# Substitutions in a minibinder against a DUF309 domain-containing protein

The starting design is a 94-residue minibinder that sets its strands and loops against a largely helical surface of the DUF309 domain-containing protein from *Bellilinea caldifistulae*. All structures and outcomes described here are computed, and none is measured.

Target sequence: MEQSRYGKLHPQAGIGIELFNKGEYFEAHEALELAWREEPGPVREFYRGILQIGVAYHHILNGNYRGAVKMFNRAKKWLAAYPAFYRGVNLAQLKDDALQAEKRLIELGMENIHQFERDLLKPILLEGTPE

Starting binder sequence: EKFVIVRMPDVNGKEVVTQVPASALEKLRAGKEVSFGSEGDQKVVPNADGTATFYERDDDNPDPNVFKEIPTVNLEELLRKAQEFLDKHPELFQ

Predicted structure:
Amino acid sequence: MEQSRYGKLHPQAGIGIELFNKGEYFEAHEALELAWREEPGPVREFYRGILQIGVAYHHILNGNYRGAVKMFNRAKKWLAAYPAFYRGVNLAQLKDDALQAEKRLIELGMENIHQFERDLLKPILLEGTPE
Amino acid sequence: EKFVIVRMPDVNGKEVVTQVPASALEKLRAGKEVSFGSEGDQKVVPNADGTATFYERDDDNPDPNVFKEIPTVNLEELLRKAQEFLDKHPELFQ
């Protein structure tokens, strides 16, 4: 019952989230991809969804508007299958933050992408397991 | 790698906004196609008639080799406007 909410993350996924929260989105993607490749269980595509949000943020910072839009759309597909709190991650907050970033990206459009406010790229919020 | 943003007419005279990685300009001048984006899901292809066509993988198609064509523009004009963008925005390409 509590395993889905408080279950453990692959060590590389933990590293990836730390990198994500430092704004090192490409490096975060590499760590999360490693976790994804090594994961046989139900958490596998959770890692894919998170890494794709990181890649979307990376594309925004590089000015690749179409790349960012595509990655937001891909990530929604994978993350739709997971509950609001999963494996110590506040996924509901991450999804909402990503949606707000996507909305701002679309509002700016390709021509104004370099004006994107970096502070809209919010950190992933973690919940500790009570012990 | 940072992207250049160019507003220009397509081959039909319709105003479009395009994007290309700054690193792609040398290859495009040499007549070579450039793949970019996530796992090569975006590309720009110079054509024999002096145009260039932008492509993007169709995520709604289960065949990963299917791309959508989005738009076609004059290559020489694209390269000129891309250089103007670089010259106007040196801070973005440090």

Binder F3, Q19 and Q42 gather around target N62, G63 and N64, where a helix gives way to a short loop. Binder I5, R7 and V17 cover the target patch formed by M110, E111 and I113. The binder's acidic D41, E56 and D59 face the target's basic R66, K70 and R74, while binder S38 meets target H59 and M71.

Each mutant is built from, and compared with, the best design so far, called the reference. All substitutions are in the binder.

## 1. Positions 3 and 74

With F to W at position 3 and N to R at position 74, the mutant is predicted to bind much more weakly. In the first strand, W3 retains the contacts with target N62, G63 and N64 but loses the backbone hydrogen bond to target H114. Binder I5 and L92 also leave target I113 and H114, respectively, suggesting that the larger ring unsettles this region. Binder position 74 has no persistent contact in either form, although its influence cannot be excluded.

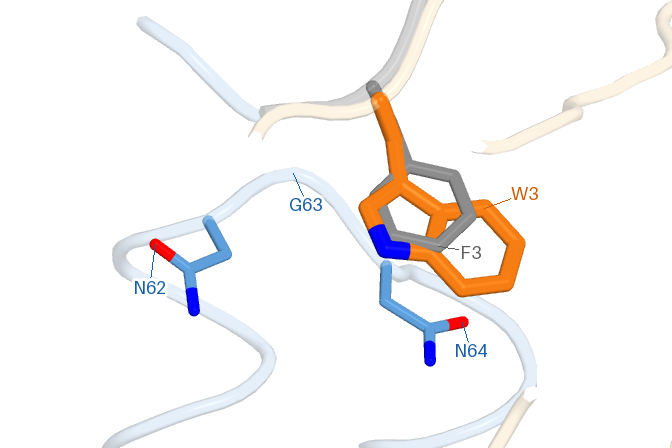
F to W at position 3 beside target N62, G63 and N64, with the old side chain gray, the new one orange and target residues blue. These views use one predicted model apiece and draw its polar contacts as dashes; the text goes by what most predictions agree on, which may be fewer bonds.

## 2. Positions 3 and 38

Combining F to G at position 3 with S to A at position 38 gives weaker predicted binding. G3 keeps the main-chain hydrogen bond to target N62 but has no ring to lay against the target loop. A38 still touches target M71, but lacks the hydroxyl that bonded to target H59. Binder Q19 also loses its bonds to the target backbone. Either substitution could be responsible.

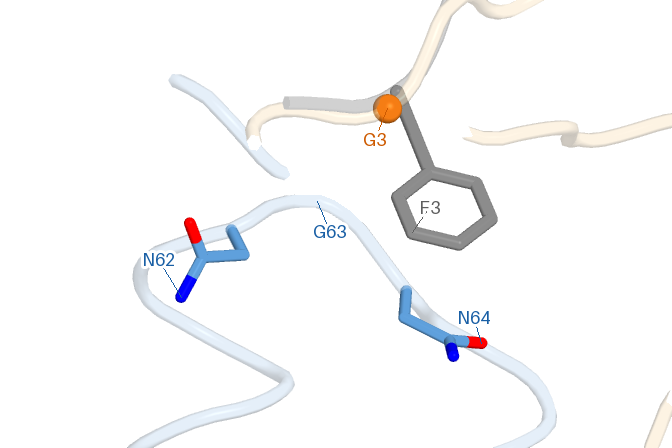
F to G at position 3, with target N62, G63 and N64.

## 3. Positions 1 and 40

The mutant carrying E to D at position 1 and G to A at position 40 is predicted to bind more tightly. Binder E1 made a backbone hydrogen bond to target N62, which D1 only grazes, and loop position 40 has no lasting contact before or after. The contacts do not explain the gain. Both substitutions enter the reference.

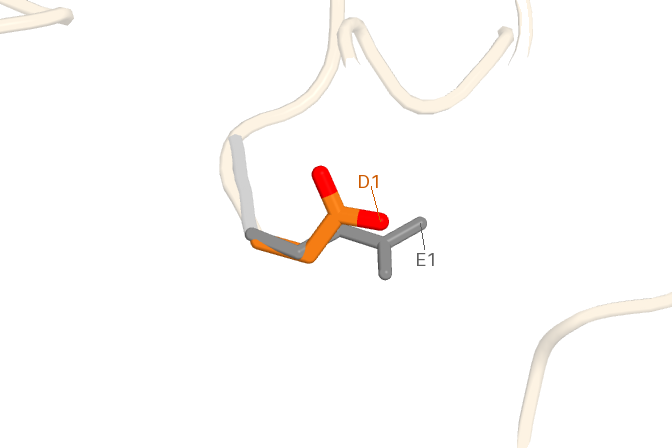
E to D at position 1, with no target residue near enough to be drawn.

## 4. Position 2

K to R at position 2 leaves predicted binding essentially unchanged. Both long, basic side chains rest against target N62, so they appear interchangeable in this terminal loop. The reference keeps K2.

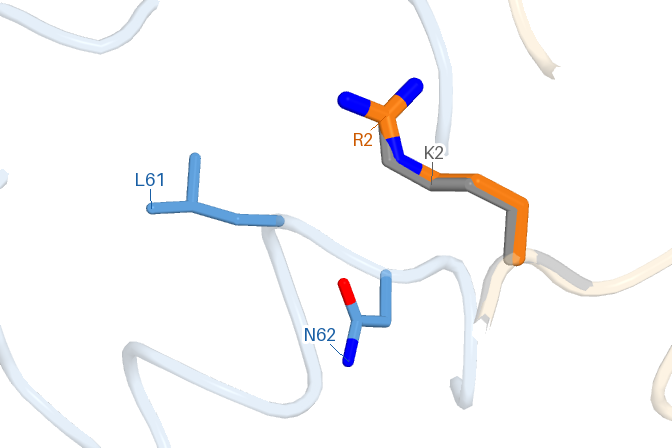
K to R at position 2, with target L61 and N62.

## 5. Position 56

After E to R at position 56, the design is predicted to bind much more weakly. From the fifth strand, binder E56 formed salt bridges with target R66 and K70. R56 forms neither and puts a positive charge against target R66. Nearby pairings rearrange, with binder D41 switching its salt bridge from target R74 to K70. Replacing attraction with repulsion is the likely cause of the decline.

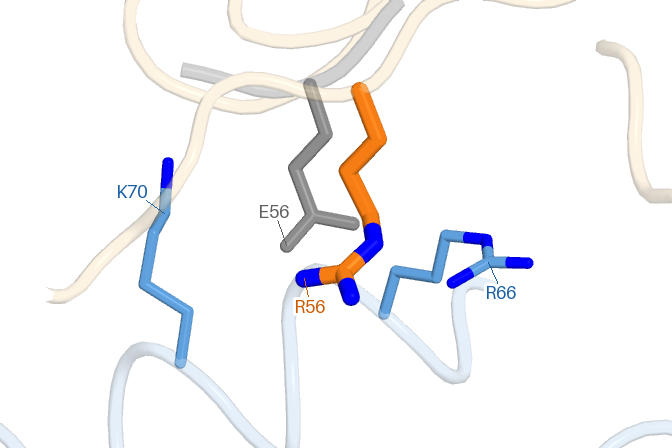
E to R at position 56, with target R66 and K70.

## 6. Positions 3 and 56

F to L at position 3 together with E to V at position 56 greatly weakens predicted binding. L3 preserves the contacts of F3, although binder I5 slips off target M110 and I113. The short, uncharged V56 scarcely reaches target R66 and cannot form salt bridges. Both the lost packing and the lost charge pairing may contribute.

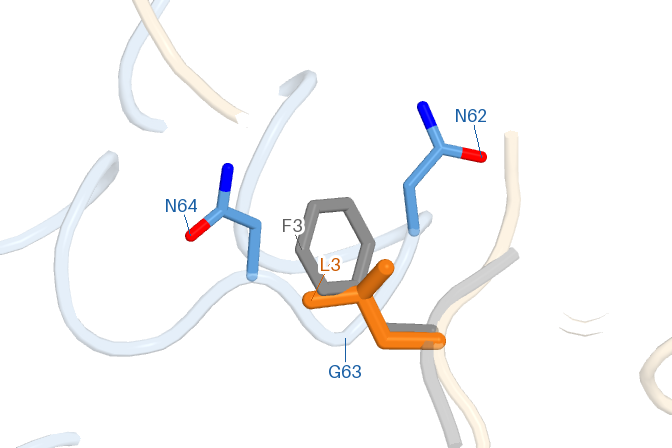
F to L at position 3, with target N62, G63 and N64.

## 7. Position 42

The mutant with Q to K at position 42 is predicted to bind far more weakly. Binder Q42, in the fourth strand, made a hydrogen bond to target N64. The mutant cannot be placed reliably on the target, so its contacts are unknown. Plausibly, lysine fails to replace the neutral amide and brings an unfavorable charge near target R66 and K70.

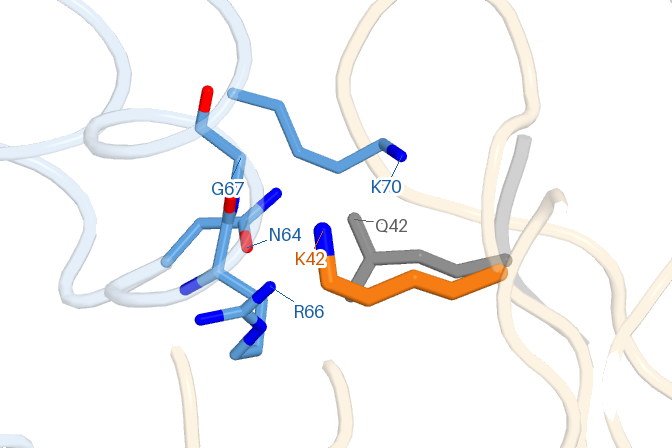
Q to K at position 42, laid onto the reference pose, with target N64, R66, G67 and K70.

## 8. Positions 19 and 38

Pairing Q to I at position 19 with S to E at position 38 yields much weaker predicted binding. In the reference, Q19 reaches from the second strand to hydrogen-bond with target N64 and the backbone of target Y65 and R66, while S38 bonds to target H59. The mutant's modelled complex is too uncertain to interpret. An isoleucine side chain cannot make the glutamine's bonds, but the added charge at position 38 may also matter.

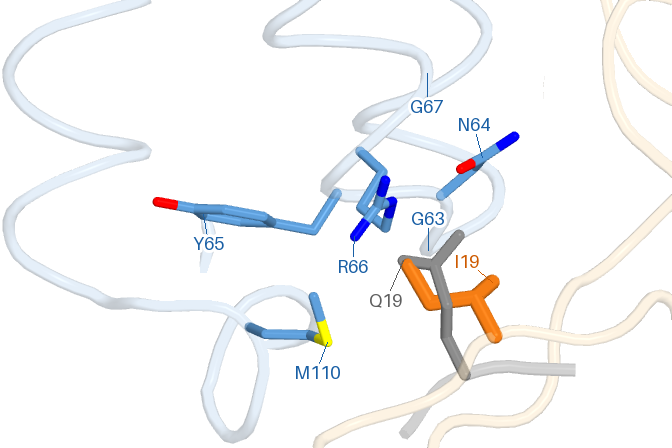
Q to I at position 19, with target residues including N64, Y65, R66 and M110.

## 9. Position 92

With L to A at position 92, the binder is predicted to bind more weakly. L92, in the C-terminal loop, lay against target H114, and alanine does not sustain that contact. This peripheral packing therefore seems useful.

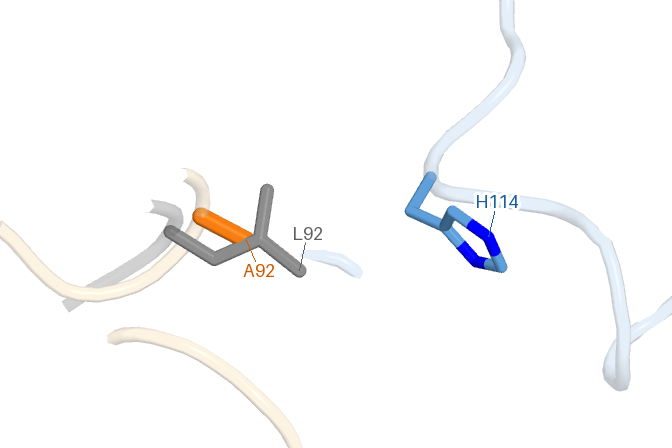
L to A at position 92, with target H114.

## 10. Position 3

On its own, F to L at position 3 weakens predicted binding. L3 still contacts target G63 and N64 and keeps its backbone bonds to target N62 and H114. However, binder I5 loses target M110 and I113, and binder Q19 trades its bond to target N64 for one to the G63 backbone. The phenyl ring may help seat these other residues. The steeper decline of mutant 6 points to a further cost from V56.

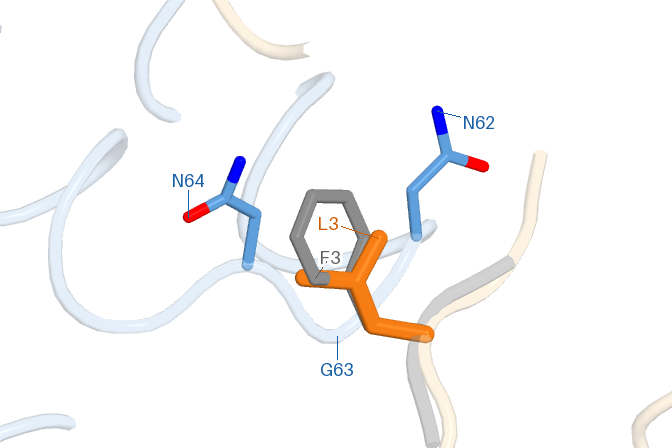
F to L at position 3, beside target N62, G63 and N64.

## 11. Positions 56 and 57

E to R at position 56 plus R to K at position 57 produces a mutant predicted to bind much more weakly. R56 again replaces salt bridges with a like charge beside target R66, and K57 lacks the backbone bond that R57 made to target K70. New salt bridges from binder E39 and D41 evidently do not compensate. Mutant 5 shows that the charge reversal alone suffices for a large loss.

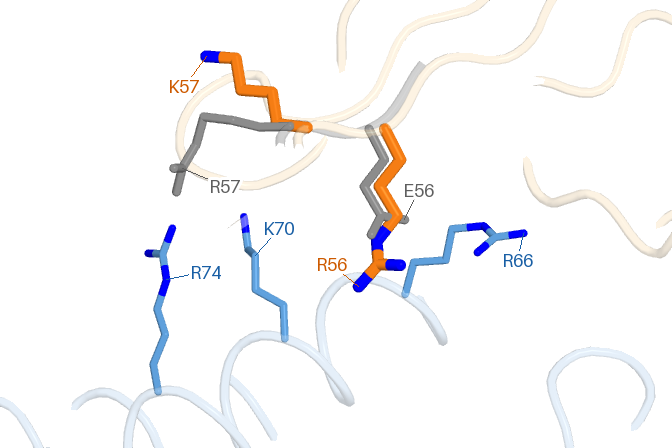
E to R at position 56 and R to K at position 57, with target R66, K70 and R74.

## 12. Positions 17 and 37

With V to F at position 17 and G to S at position 37, predicted binding is far weaker. Like valine, F17 in the second strand lies on target M110 and E111. Yet binder R7 loses its salt bridge to target E111, and binder I5 loses target E111 and I113, as though the ring crowds its neighbors. Binder loop position 37 exchanges a faint contact with target N64 for one with H59. The two effects are not separated.

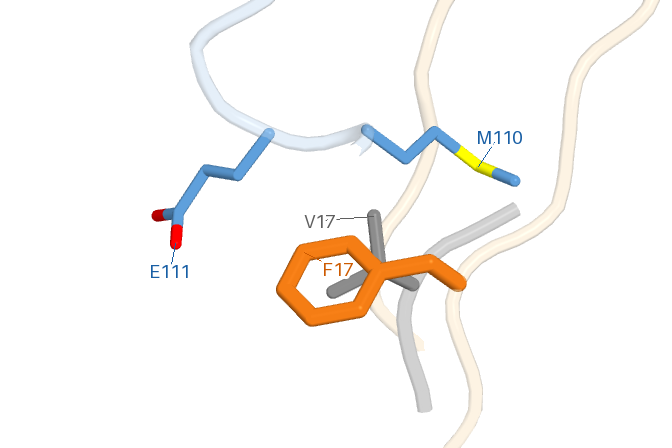
V to F at position 17, with target M110 and E111.

## 13. Positions 1 and 56

The mutant with D to E at position 1 and E to D at position 56 is predicted to bind more weakly. Either acid at position 1 only brushes target N62. D56 keeps the salt bridge to target R66 but no longer pairs with or lies against target K70. Its shorter reach may be the cause, although this mutant also undoes one substitution from mutant 3.

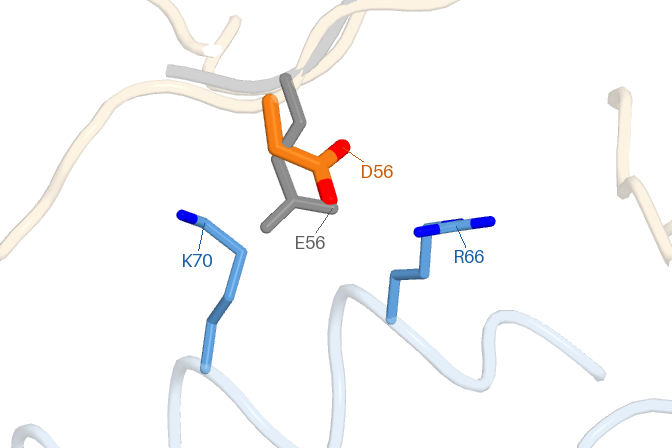
E to D at position 56, with target R66 and K70.

## 14. Positions 17 and 38

Combining V to P at position 17 with S to Y at position 38 gives a design predicted to bind more tightly. P17 maintains the packing against target M110 and E111. Y38 gives up the hydrogen bond to target H59 and settles against target L51, V55 and M71. Covering these nonpolar side chains is a plausible source of the gain, though proline may share the credit. The gain comes despite binder E56 losing its salt bridge to target K70 and binder F85 leaving target H114. Both substitutions are carried forward.

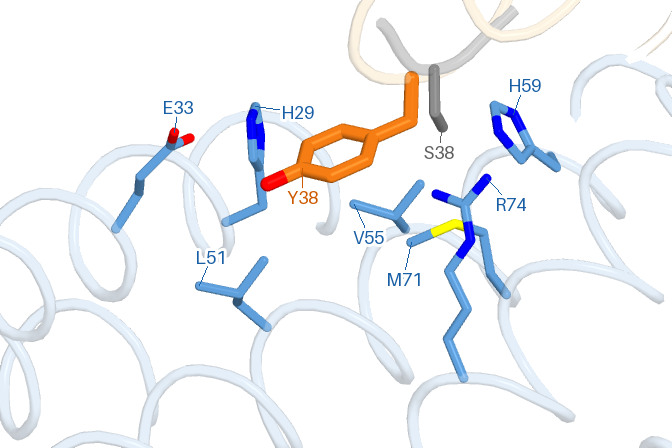
S to Y at position 38, with target residues including H29, L51, V55, H59 and M71.

## 15. Positions 18 and 77

T to V at position 18 and E to L at position 77 together make little difference to predicted binding. Binder position 18 only skims target M110 in either form, and position 77, in the second helix, has no stable contact. The added nonpolar character apparently finds no partner, and neither substitution is kept.

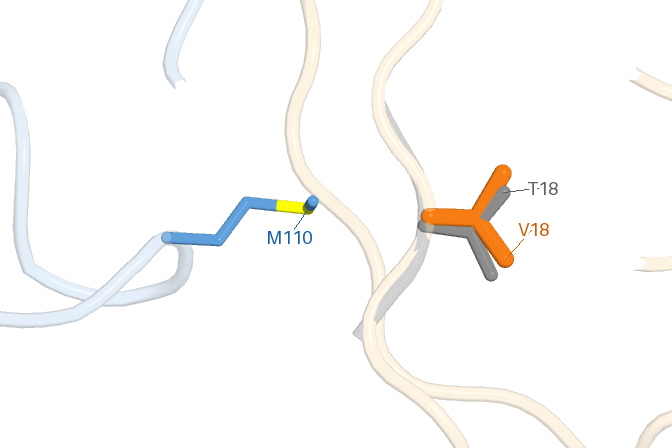
T to V at position 18, with target M110.

## 16. Position 39

With E to W at position 39, the mutant is predicted to bind about as tightly as the reference. Binder loop residue E39 sat near the like charge of target E33, whereas W39 packs against that residue and hydrogen-bonds to it. These seemingly better contacts bring no clear benefit, so E39 stays.

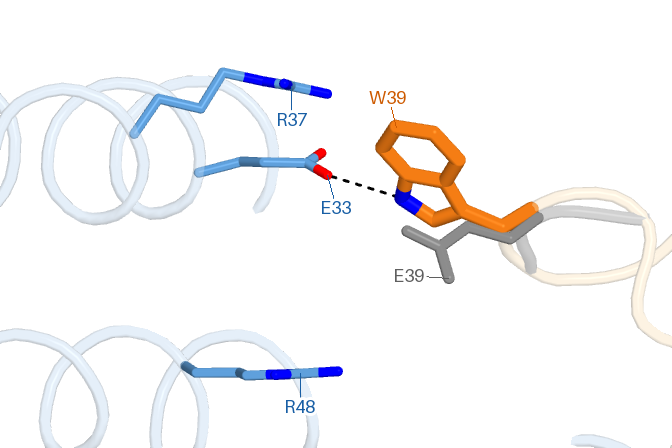
E to W at position 39, with target E33, R37 and R48.

## 17. Position 71

P to V at position 71 tightens predicted binding. Neither residue at this sixth-strand position makes a lasting target contact. Elsewhere, binder K2 gains a bond to the backbone of target L61 and binder E56 packs against target R66, while binder D41 loses its packing on target K70. The effect is presumably indirect, perhaps because valine suits a β-strand better than proline. V71 joins the reference.

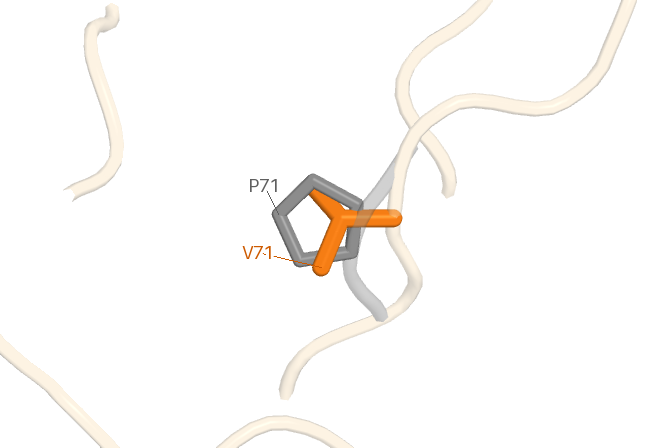
P to V at position 71, with no target residue near enough to be drawn.

## 18. Positions 3 and 70

The mutant carrying F to Y at position 3 and I to L at position 70 is predicted to bind more weakly. Y3 keeps the earlier contacts and adds a hydrogen bond to target N64 and packing on target N62. Meanwhile, target R66 loses its packing with both binder position 70, in the sixth strand, and binder E56. That loss may outweigh the new contacts, but neither substitution is tested alone.

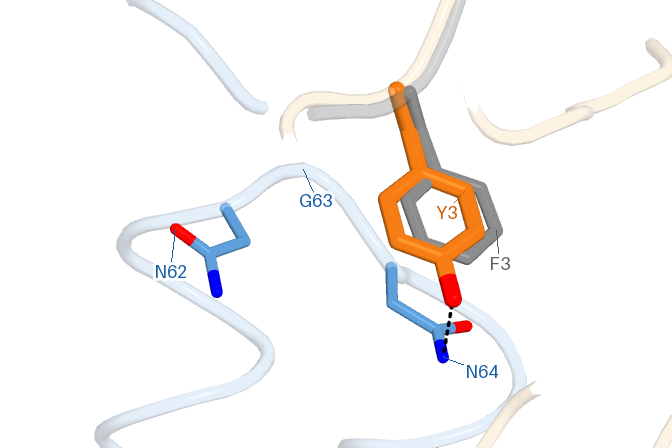
F to Y at position 3, with target N62, G63 and N64.

## The final design and what the target favors

The best design is mutant 17, which is predicted to bind much more tightly than the start and has a confidently modelled interface. It carries E to D at position 1, V to P at position 17, S to Y at position 38, G to A at position 40 and P to V at position 71.

Final binder sequence: DKFVIVRMPDVNGKEVPTQVPASALEKLRAGKEVSFGYEADQKVVPNADGTATFYERDDDNPDPNVFKEIVTVNLEELLRKAQEFLDKHPELFQ

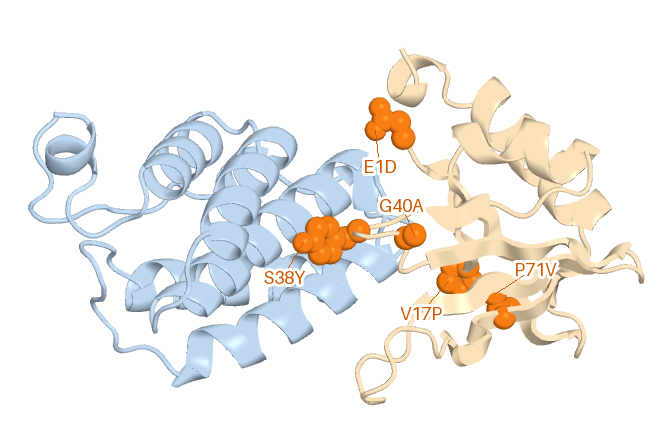
The final complex, with the target pale blue, the binder pale orange and side chains that differ from the start as orange spheres.

Around target N62 to N64, the predictions favor phenylalanine at binder position 3 and neutral, hydrogen-bonding amides at positions 42 and, less directly, 19. Facing target R66, K70 and R74, they favor an acidic surface, with glutamate at binder position 56 supported by D41 and D59.

Nonpolar packing completes the modelled interface. The favored design has an aromatic residue at binder position 38 over target L51, V55 and M71, a compact one at position 17 beside target M110 and E111, and leucine at position 92 against target H114. Valine is preferred to proline at binder position 71, even without a steady contact.

The predictions argue against positive charge at binder positions 42 and 56, removing the acid at 56, and trimming the side chains at 3 or 92. On the less certain evidence of paired substitutions, they also discourage larger rings at position 3, bulk at position 17 and disturbing the packing of binder I5 or I70.